The starting design, an antibody Fv of 226 residues, could not be placed with confidence on its target, the Gnk2-homologous domain of putative cysteine-rich repeat secretory protein 5 from Arabidopsis thaliana. All structures and binding effects described here were predicted by a model, and none is an experimental result.

Target sequence: SQMLIDCTQFDNVTRTSSYLSNRDTVLSTLRNRSSIGSYSNATAGLSPNTIYGMFLCRGDLNRTSCSDCVNATTLEIYKSCFYRKSALVISNECIVRYSNVSF

Starting design: VH: QVQLVQSGAEVKKPGASVKVSCKAFGYTFTSYRIHWVRQAPGQGLEWVGWIRADNGDTNYAQKFQGRVTMTRDTSISTAYMELSRLRSDDTAVYYCARFDPLFLYLDIWGQGTMVTVSS VL: DIQMTQSPSSVSASVGDRVTIACRASESIELRLNWYQQRPGKAPQLLIYAASWLYSGVPSRFSGSGSGTDFTLTINSLQPEDFATYYCQQLKSNPYTFGGGTKLEIK

This is the structural model for those sequences.
């Protein structure tokens, strides 16, 4: 499906293992939860390397379609936004977002 | 409560300038852009431009390039739009609106500022 | 400049009706389309972003669809408070143009 990809924070993270590790933890948590619900948020890490994330699936998706969308979307984040502090990816099926700012 | 509060109505003569303020409350001002949108009486919405609150970068519609200046003061969480060399067809309500770059939408709008330009 | 054409320019409908409003972009804007409601004398209010996603607090009778160049806003079971003018806006490129508006009158 079509995806709107917006890594609006073009600031790159330095290659600190803490920030990127916290992002990986958040995205992995979101993928895991997408098989059991239509929405979740997640948080990992301590200031100043705290990462906040969320996914939202459309209410008419079954569990498999929601999980497939969130999985594909998190892979796209890695492909397109790997070193970015935040990213938002929207499709017609789901939204996935991570950020260094609470939302 | 999250809100944008704009300065009061202005009456100006052609050739003058006007500066409208937009003060932000209840959110981290530097995390968002401020868009300016105007609406002439009985007409639709017209996009004027945006400013990034964090660094002051601007983006203007070509129609207004050279006549509009957008600025902000982060110490008081306030954005400004100045329009110069006013003409009668600049008569409009001028809105500021918060743009969330992470969701790509204008979710909080100011109450509007009527600017009347009459000879 | 990307032109945004709304149709119809006005519509009269009864409470409980289903109303559909169209917005067409002169070139593909992907999913970068928002819908706003403006009641008389008030600032616009966001209804839908990214073509089809409801903004927080917006009643579920509102829905949006489309991608590319053709988009629709649908109001199911029209309520008296839905009397307003509706605008679409593209957010692909400067200038971030609005459609001309659709005035909805309740009978």
């Amino acid at each position: 499906s079509q995806m709107l990809i917006d890594c609006t924070q073009f600031d790159n993270v330095t290659r600190t293992s803490s920030y990127l590790s916290n992002r990986d933890t958040v995205l992995s948590t979101l993928r895991n939860r997408s098989s059991i619900g239509s929405y979740s948020n997640a948080t990992a890490g301590l200031s100043p390397n705290t990462i906040y994330g969320m996914f939202l699936c459309r209410g008419d998706l079954n569990r498999t379609s929601c999980s497939d969308c969130v999985n594909a979307t998190t892979l796209e984040i890695y492909k397109s936004c790997f070193y970015r502090k935040s990213a938002l990816v929207i499709s017609n099926e789901c939204i996935v977002r991570y950020s260094n700012v609470s939302f | 409560q999250v809100q944008l509060v704009q300065s009061g109505a202005e009456v100006k003569k052609p050739g003058a300038s006007v500066k409208v303020s937009c003060k932000a409350f209840g959110y981290t001002f530097t995390s968002y852009r401020i868009h300016w949108v105007r609406q002439a009486p009985g007409q639709g919405l017209e996009w004027v431009g945006w400013i990034r609150a964090d660094n002051g970068d601007t983006n203007y519609a070509q129609k207004f390039q050279g006549r509009v200046t957008m600025t902000r003061d982060t110490s008081i969480s306030t954005a400004y739009m100045e329009l110069s060399r006013l003409r009668s067809d600049d008569t409009a309500v001028y809105y500021c609106a918060r743009f969330d770059p992470l969701f790509l939408y204008l979710d909080i709008w100011g109450q509007g500022t009527m600017v009347t330009v009459s000879s | 400049d990307i032109q945004m054409t709304q149709s119809p320019s006005s519509v009269s409908a009864s409470v409980g009706d289903r109303v559909t409003i169209a917005c067409r972009a002169s070139e593909s804007i992907e999913l970068r389309l928002n819908w706003y409601q403006q009641r008389p004398g008030k600032a616009p209010q966001l209804l839908i972003y990214a073509a089809s996603w409801l903004y927080s607090g917006v009643p579920s009778r509102f829905s949006g669809s489309g991608s590319g160049t053709d988009f629709t806003l649908t109001i199911n079971s029209l309520q008296p408070e839905d009397f307003a003018t509706y605008y679409c806006q593209q957010l692909k490129s400067n200038p971030y143009t609005f459609g001309g508006g659709t005035k909805l009158e309740i009978k």

Residues were numbered sequentially along the target, heavy chain (HC) and light chain (LC), rather than by an antibody scheme.

In the first trial, HC L102A greatly improved the modelled interface and was carried forward. The Fv now took up a defined position, with the new CDR-H3 alanine grazing Leu88 and Arg97 on the target's strands. Such light contact suggested that the benefit lay in removing a side chain too bulky for this spot.

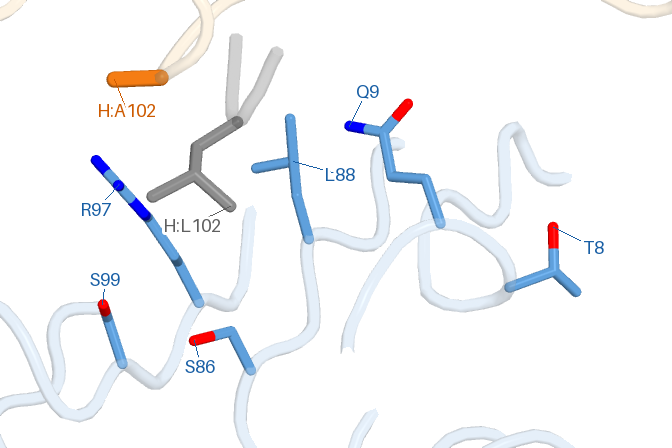
HC L102A, with the old side chain in gray, the new one in orange and target residues, including Leu88 and Arg97, in blue. Here and below, any dashes link polar atoms that lie close in one sampled model; the text counts only contacts that most of the models share.

HC F103E was computed to be highly unfavorable and was discarded. The phenylalanine had only brushed target Leu88 and Ile90, yet with glutamate the complex could no longer be modelled reliably. A carboxylate beside these aliphatic residues would probably shed water without gaining a polar partner.

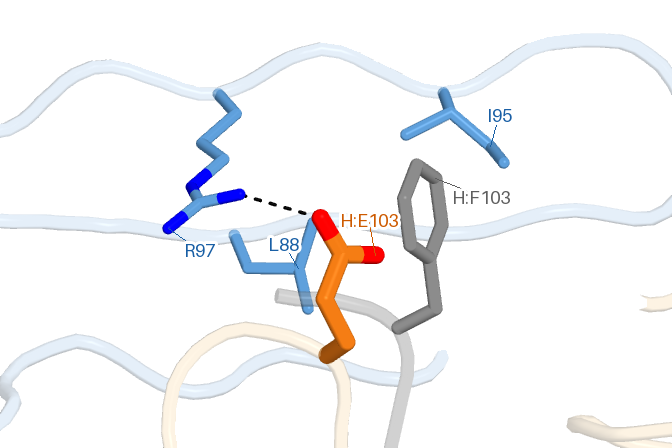
HC F103E with target Leu88, Ile95 and Arg97.

HC A102S was superior by the score and became the best design so far. Whereas alanine had scarcely reached target Arg97, serine rested against it and formed a hydrogen bond. Its hydroxyl appeared to offer the arginine a polar partner while adding little bulk.

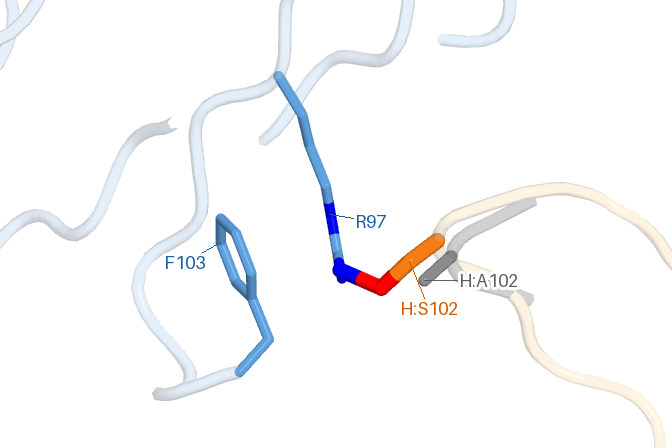
HC A102S with target Arg97 and Phe103.

With LC W53M, the modelled interface deteriorated sharply. This CDR-L2 tryptophan had lain against target Leu56, Cys57, Arg58, Ile90, Asn92, Glu93, Cys94 and Ile95, and hydrogen-bonded to the backbone of target Ser91. With methionine, the placement of the Fv became uncertain. Although hydrophobic, methionine has neither the broad face nor the NH donor of an indole.

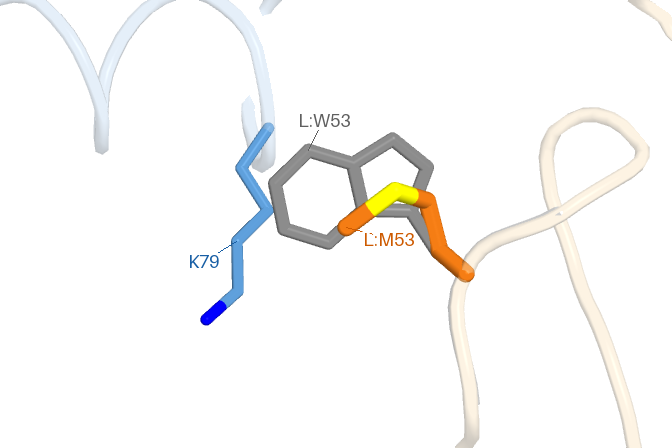
LC W53M with target Lys79, the previous binder superimposed on the new pose.

LC W53V, at the same position, was far inferior by the score, so tryptophan stayed. Again, no dependable arrangement replaced its extensive contacts. A short, branched valine presumably could not span the patch, and the two substitutions together implied that hydrophobicity alone was insufficient here.

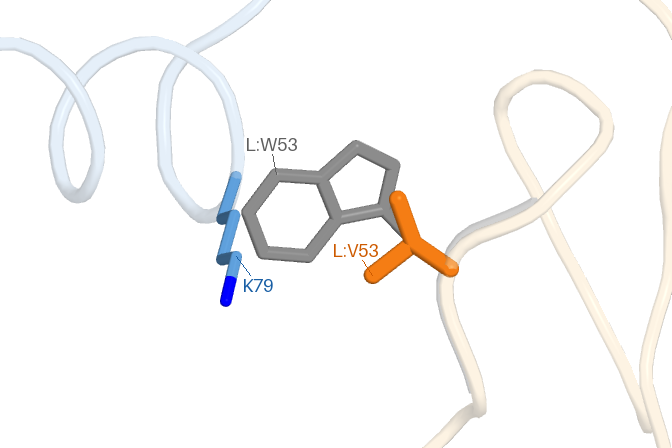
LC W53V with target Lys79, the previous binder overlaid on the new pose.

HC S102D was computed to be unfavorable, and serine was retained. Aspartate remained against target Arg97 and exchanged the hydrogen bond for a salt bridge. Opposite charges did not guarantee a gain, possibly because desolvating the carboxylate cost more than the pairing returned.

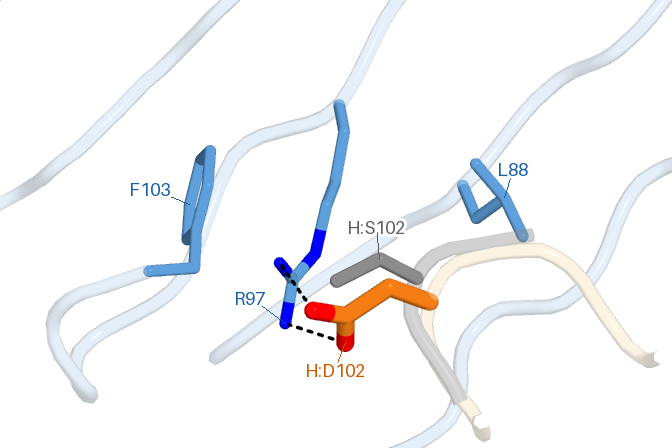
HC S102D with target Leu88, Arg97 and Phe103.

The next trial introduced LC L31S, and the modelled interface deteriorated. The CDR-L1 leucine had leaned on target Gln2, Met3 and Ser91, whereas serine merely skimmed target Leu4. LC Ser52 also lost its hydrogen bonds to target Arg58 and Asn92. Elsewhere, HC Ser31 gained a hydrogen bond to the backbone of target Ser102, while HC Pro101 and HC Phe103 met target Arg97 and Leu56, respectively. These gains apparently did not offset the LC losses, and leucine was kept.

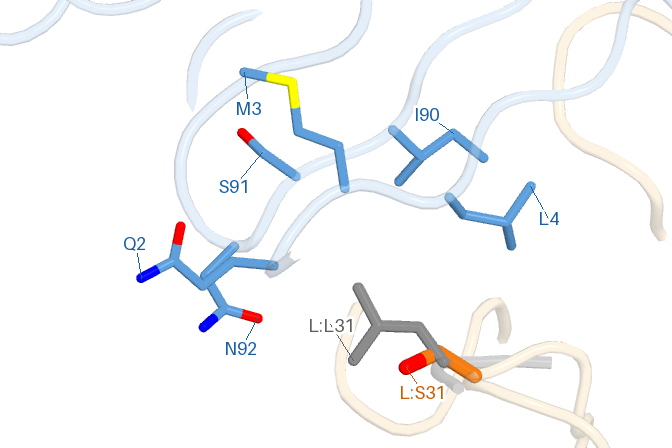
LC L31S with target residues including Gln2, Met3, Leu4 and Ser91.

HC S31R, LC E30D and LC K92L together improved the modelled interface, and all three entered the best design so far. None of the original residues had made persistent contact with the target. Afterwards, HC Arg31 lightly touched target Ser102 and Phe103, LC Asp30 just reached target Gln2, Met3 and Leu4, and LC Leu92 remained unengaged. These marginal contacts explained little, and the gain could not be assigned to any single mutation.

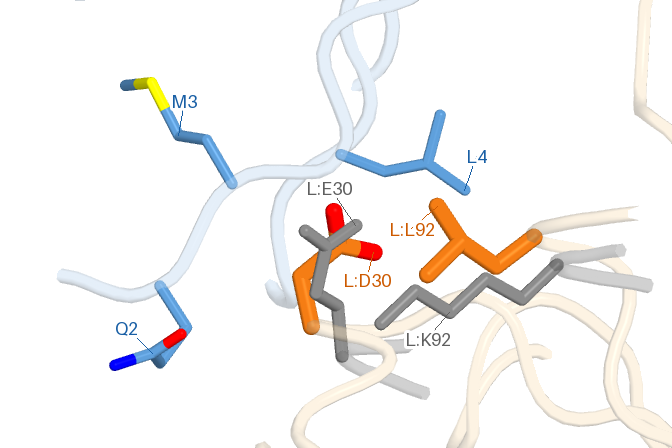
LC E30D and LC K92L with target Gln2, Met3 and Leu4.

LC R32V was computed to be strongly unfavorable and was not adopted. Arginine had rested on target Leu4 and hydrogen-bonded to the backbone of target Ile5; with valine, the Fv had no well-defined position. Valine probably lacked the reach for this strand, and its side chain could not donate a hydrogen bond.

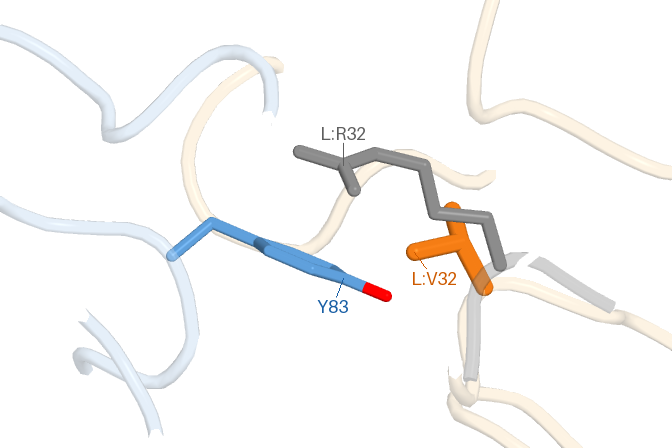
LC R32V with target Tyr83, the previous binder superimposed on the new pose.

LC Y55F was inferior by the score to the best design so far. Neither ring engaged the target consistently, so any effect of removing the hydroxyl was presumably indirect. HC Arg31 gained contact with target Val101, and HC Pro101 with target Phe10. However, HC Phe103, HC Leu104 and LC Leu31 lost their hydrophobic contacts with target Ile95, Leu88 and Met3, respectively. Tyrosine was retained.

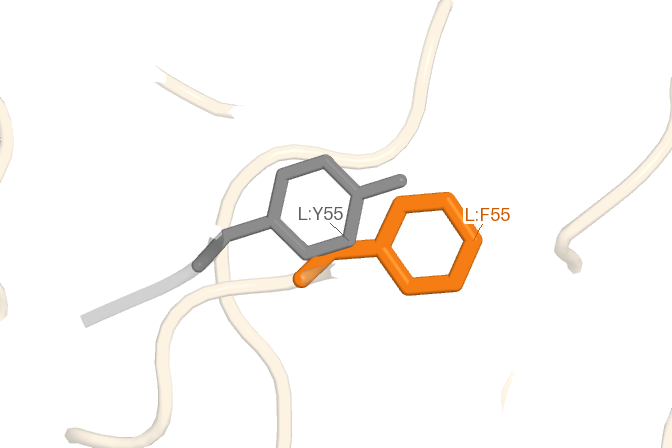
LC Y55F, with no target residue near enough to be drawn.

HC R33Y left the modelled interface essentially unchanged and was not carried forward. The CDR-H1 arginine had made only glancing contact with target Gln9, and tyrosine found no lasting partner, although HC Arg31 settled against target Ser102. HC position 33 therefore seemed peripheral.

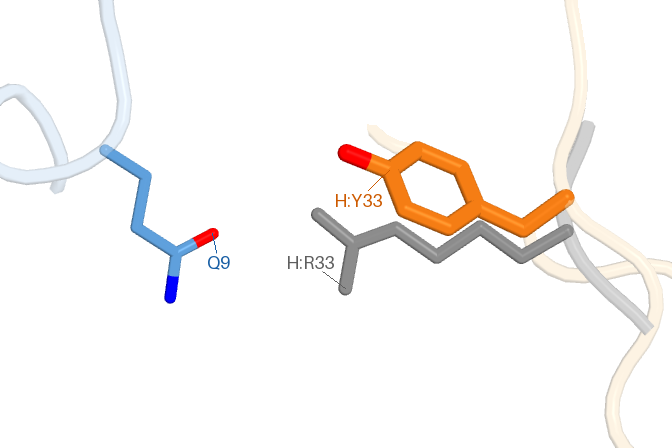
HC R33Y with target Gln9.

The design carrying HC S102Q was inferior by the score, and serine again remained. Glutamine preserved both the packing and the hydrogen bond with target Arg97, but contacts shifted elsewhere. LC Asp30 and LC Ser67 gained hydrogen bonds to target Ser1, while HC Leu104, LC Trp53 and LC Ser67 parted from target Leu88, Asn92 and Gln2, respectively. Accommodating the longer side chain may have nudged the Fv out of its previous fit.

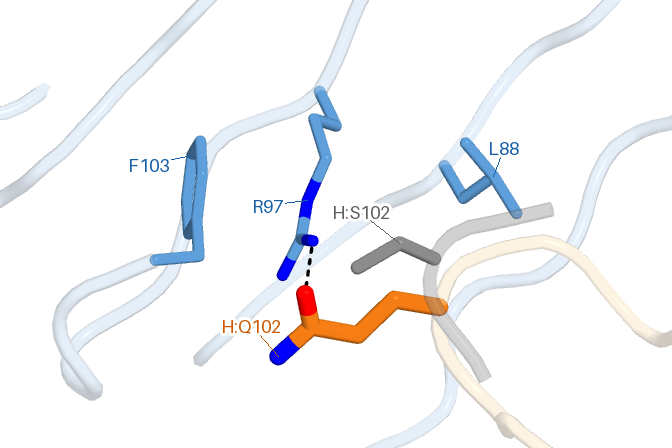
HC S102Q with target Leu88, Arg97 and Phe103.

When HC R31H, HC F103I and LC L31I were combined, the modelled interface deteriorated severely, and none was kept. The Fv sat differently, with HC His31 making no sustained contact. HC residue 103 moved from target Ile95 to Ser80, Cys81 and Phe82, and LC residue 31 left target Gln2, Met3, Leu4 and Ser91 for Thr16 and Phe82. The branched isoleucines may have fitted the former site poorly, but no mutation was tested separately.

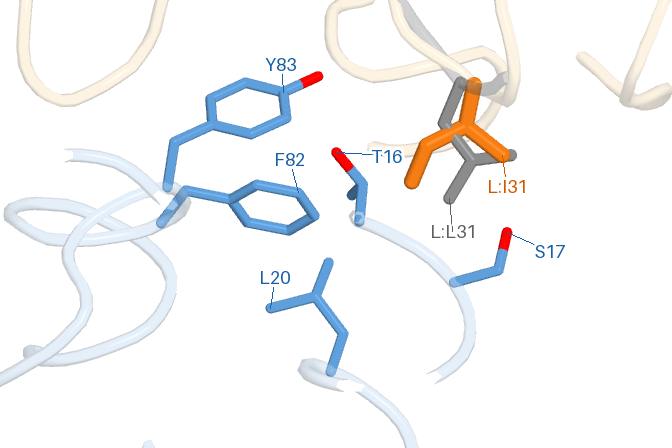
LC L31I with target residues including Thr16 and Phe82, the previous binder overlaid on the new pose.

The combination of HC P101L, HC S102E and LC D30E was computed to be highly unfavorable and was set aside. Previously, HC Pro101 had grazed target Leu88, HC Ser102 had hydrogen-bonded to target Arg97, and LC Asp30 had brushed target Gln2, Met3 and Leu4. The variant yielded no credible placement. Losing proline's constraint on CDR-H3 while enlarging its neighbor was a plausible cause, although the individual effects remained unresolved.

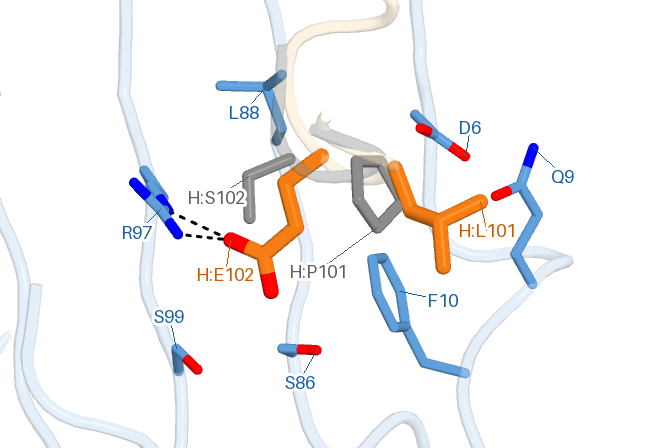
HC S102E and HC P101L with target residues including Leu88 and Arg97, the previous binder superimposed on the new pose.

The best design overall came from the eighth trial and differed from the start by HC S31R, HC L102S, LC E30D and LC K92L. It was far superior to the starting design by the score, and its interface was predicted with moderate confidence.

Final design: VH: QVQLVQSGAEVKKPGASVKVSCKAFGYTFTRYRIHWVRQAPGQGLEWVGWIRADNGDTNYAQKFQGRVTMTRDTSISTAYMELSRLRSDDTAVYYCARFDPSFLYLDIWGQGTMVTVSS VL: DIQMTQSPSSVSASVGDRVTIACRASESIDLRLNWYQQRPGKAPQLLIYAASWLYSGVPSRFSGSGSGTDFTLTINSLQPEDFATYYCQQLLSNPYTFGGGTKLEIK

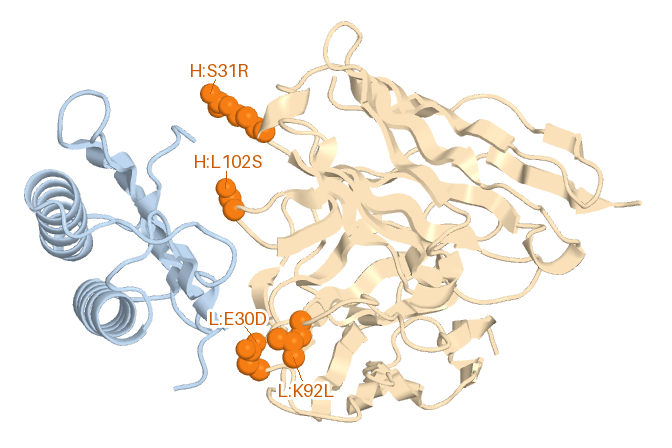
The final complex, with the target in pale blue, the binder in pale orange and side chains differing from the start as orange spheres.

Taken together, the predictions favored an interface anchored by LC Trp53, a broad aromatic that covered the patch around target Leu56, Ile90 and Ile95 and also made a backbone hydrogen bond. Beside it, the small polar LC Ser52 engaged target Arg58 and Asn92. Along the target's N-terminal segment, they favored a hydrophobic leucine at LC 31 and a long hydrogen-bond donor, arginine, at LC 32. In CDR-H3, they favored a small, neutral serine at HC 102 opposite target Arg97, with the nonpolar HC Phe103 and HC Leu104 covering target Ile95 and Leu88. They argued against shrinking LC residues 31, 32 or 53, removing the hydroxyl of LC Tyr55, placing a larger or acidic side chain at HC 102, and introducing negative charge at HC 103.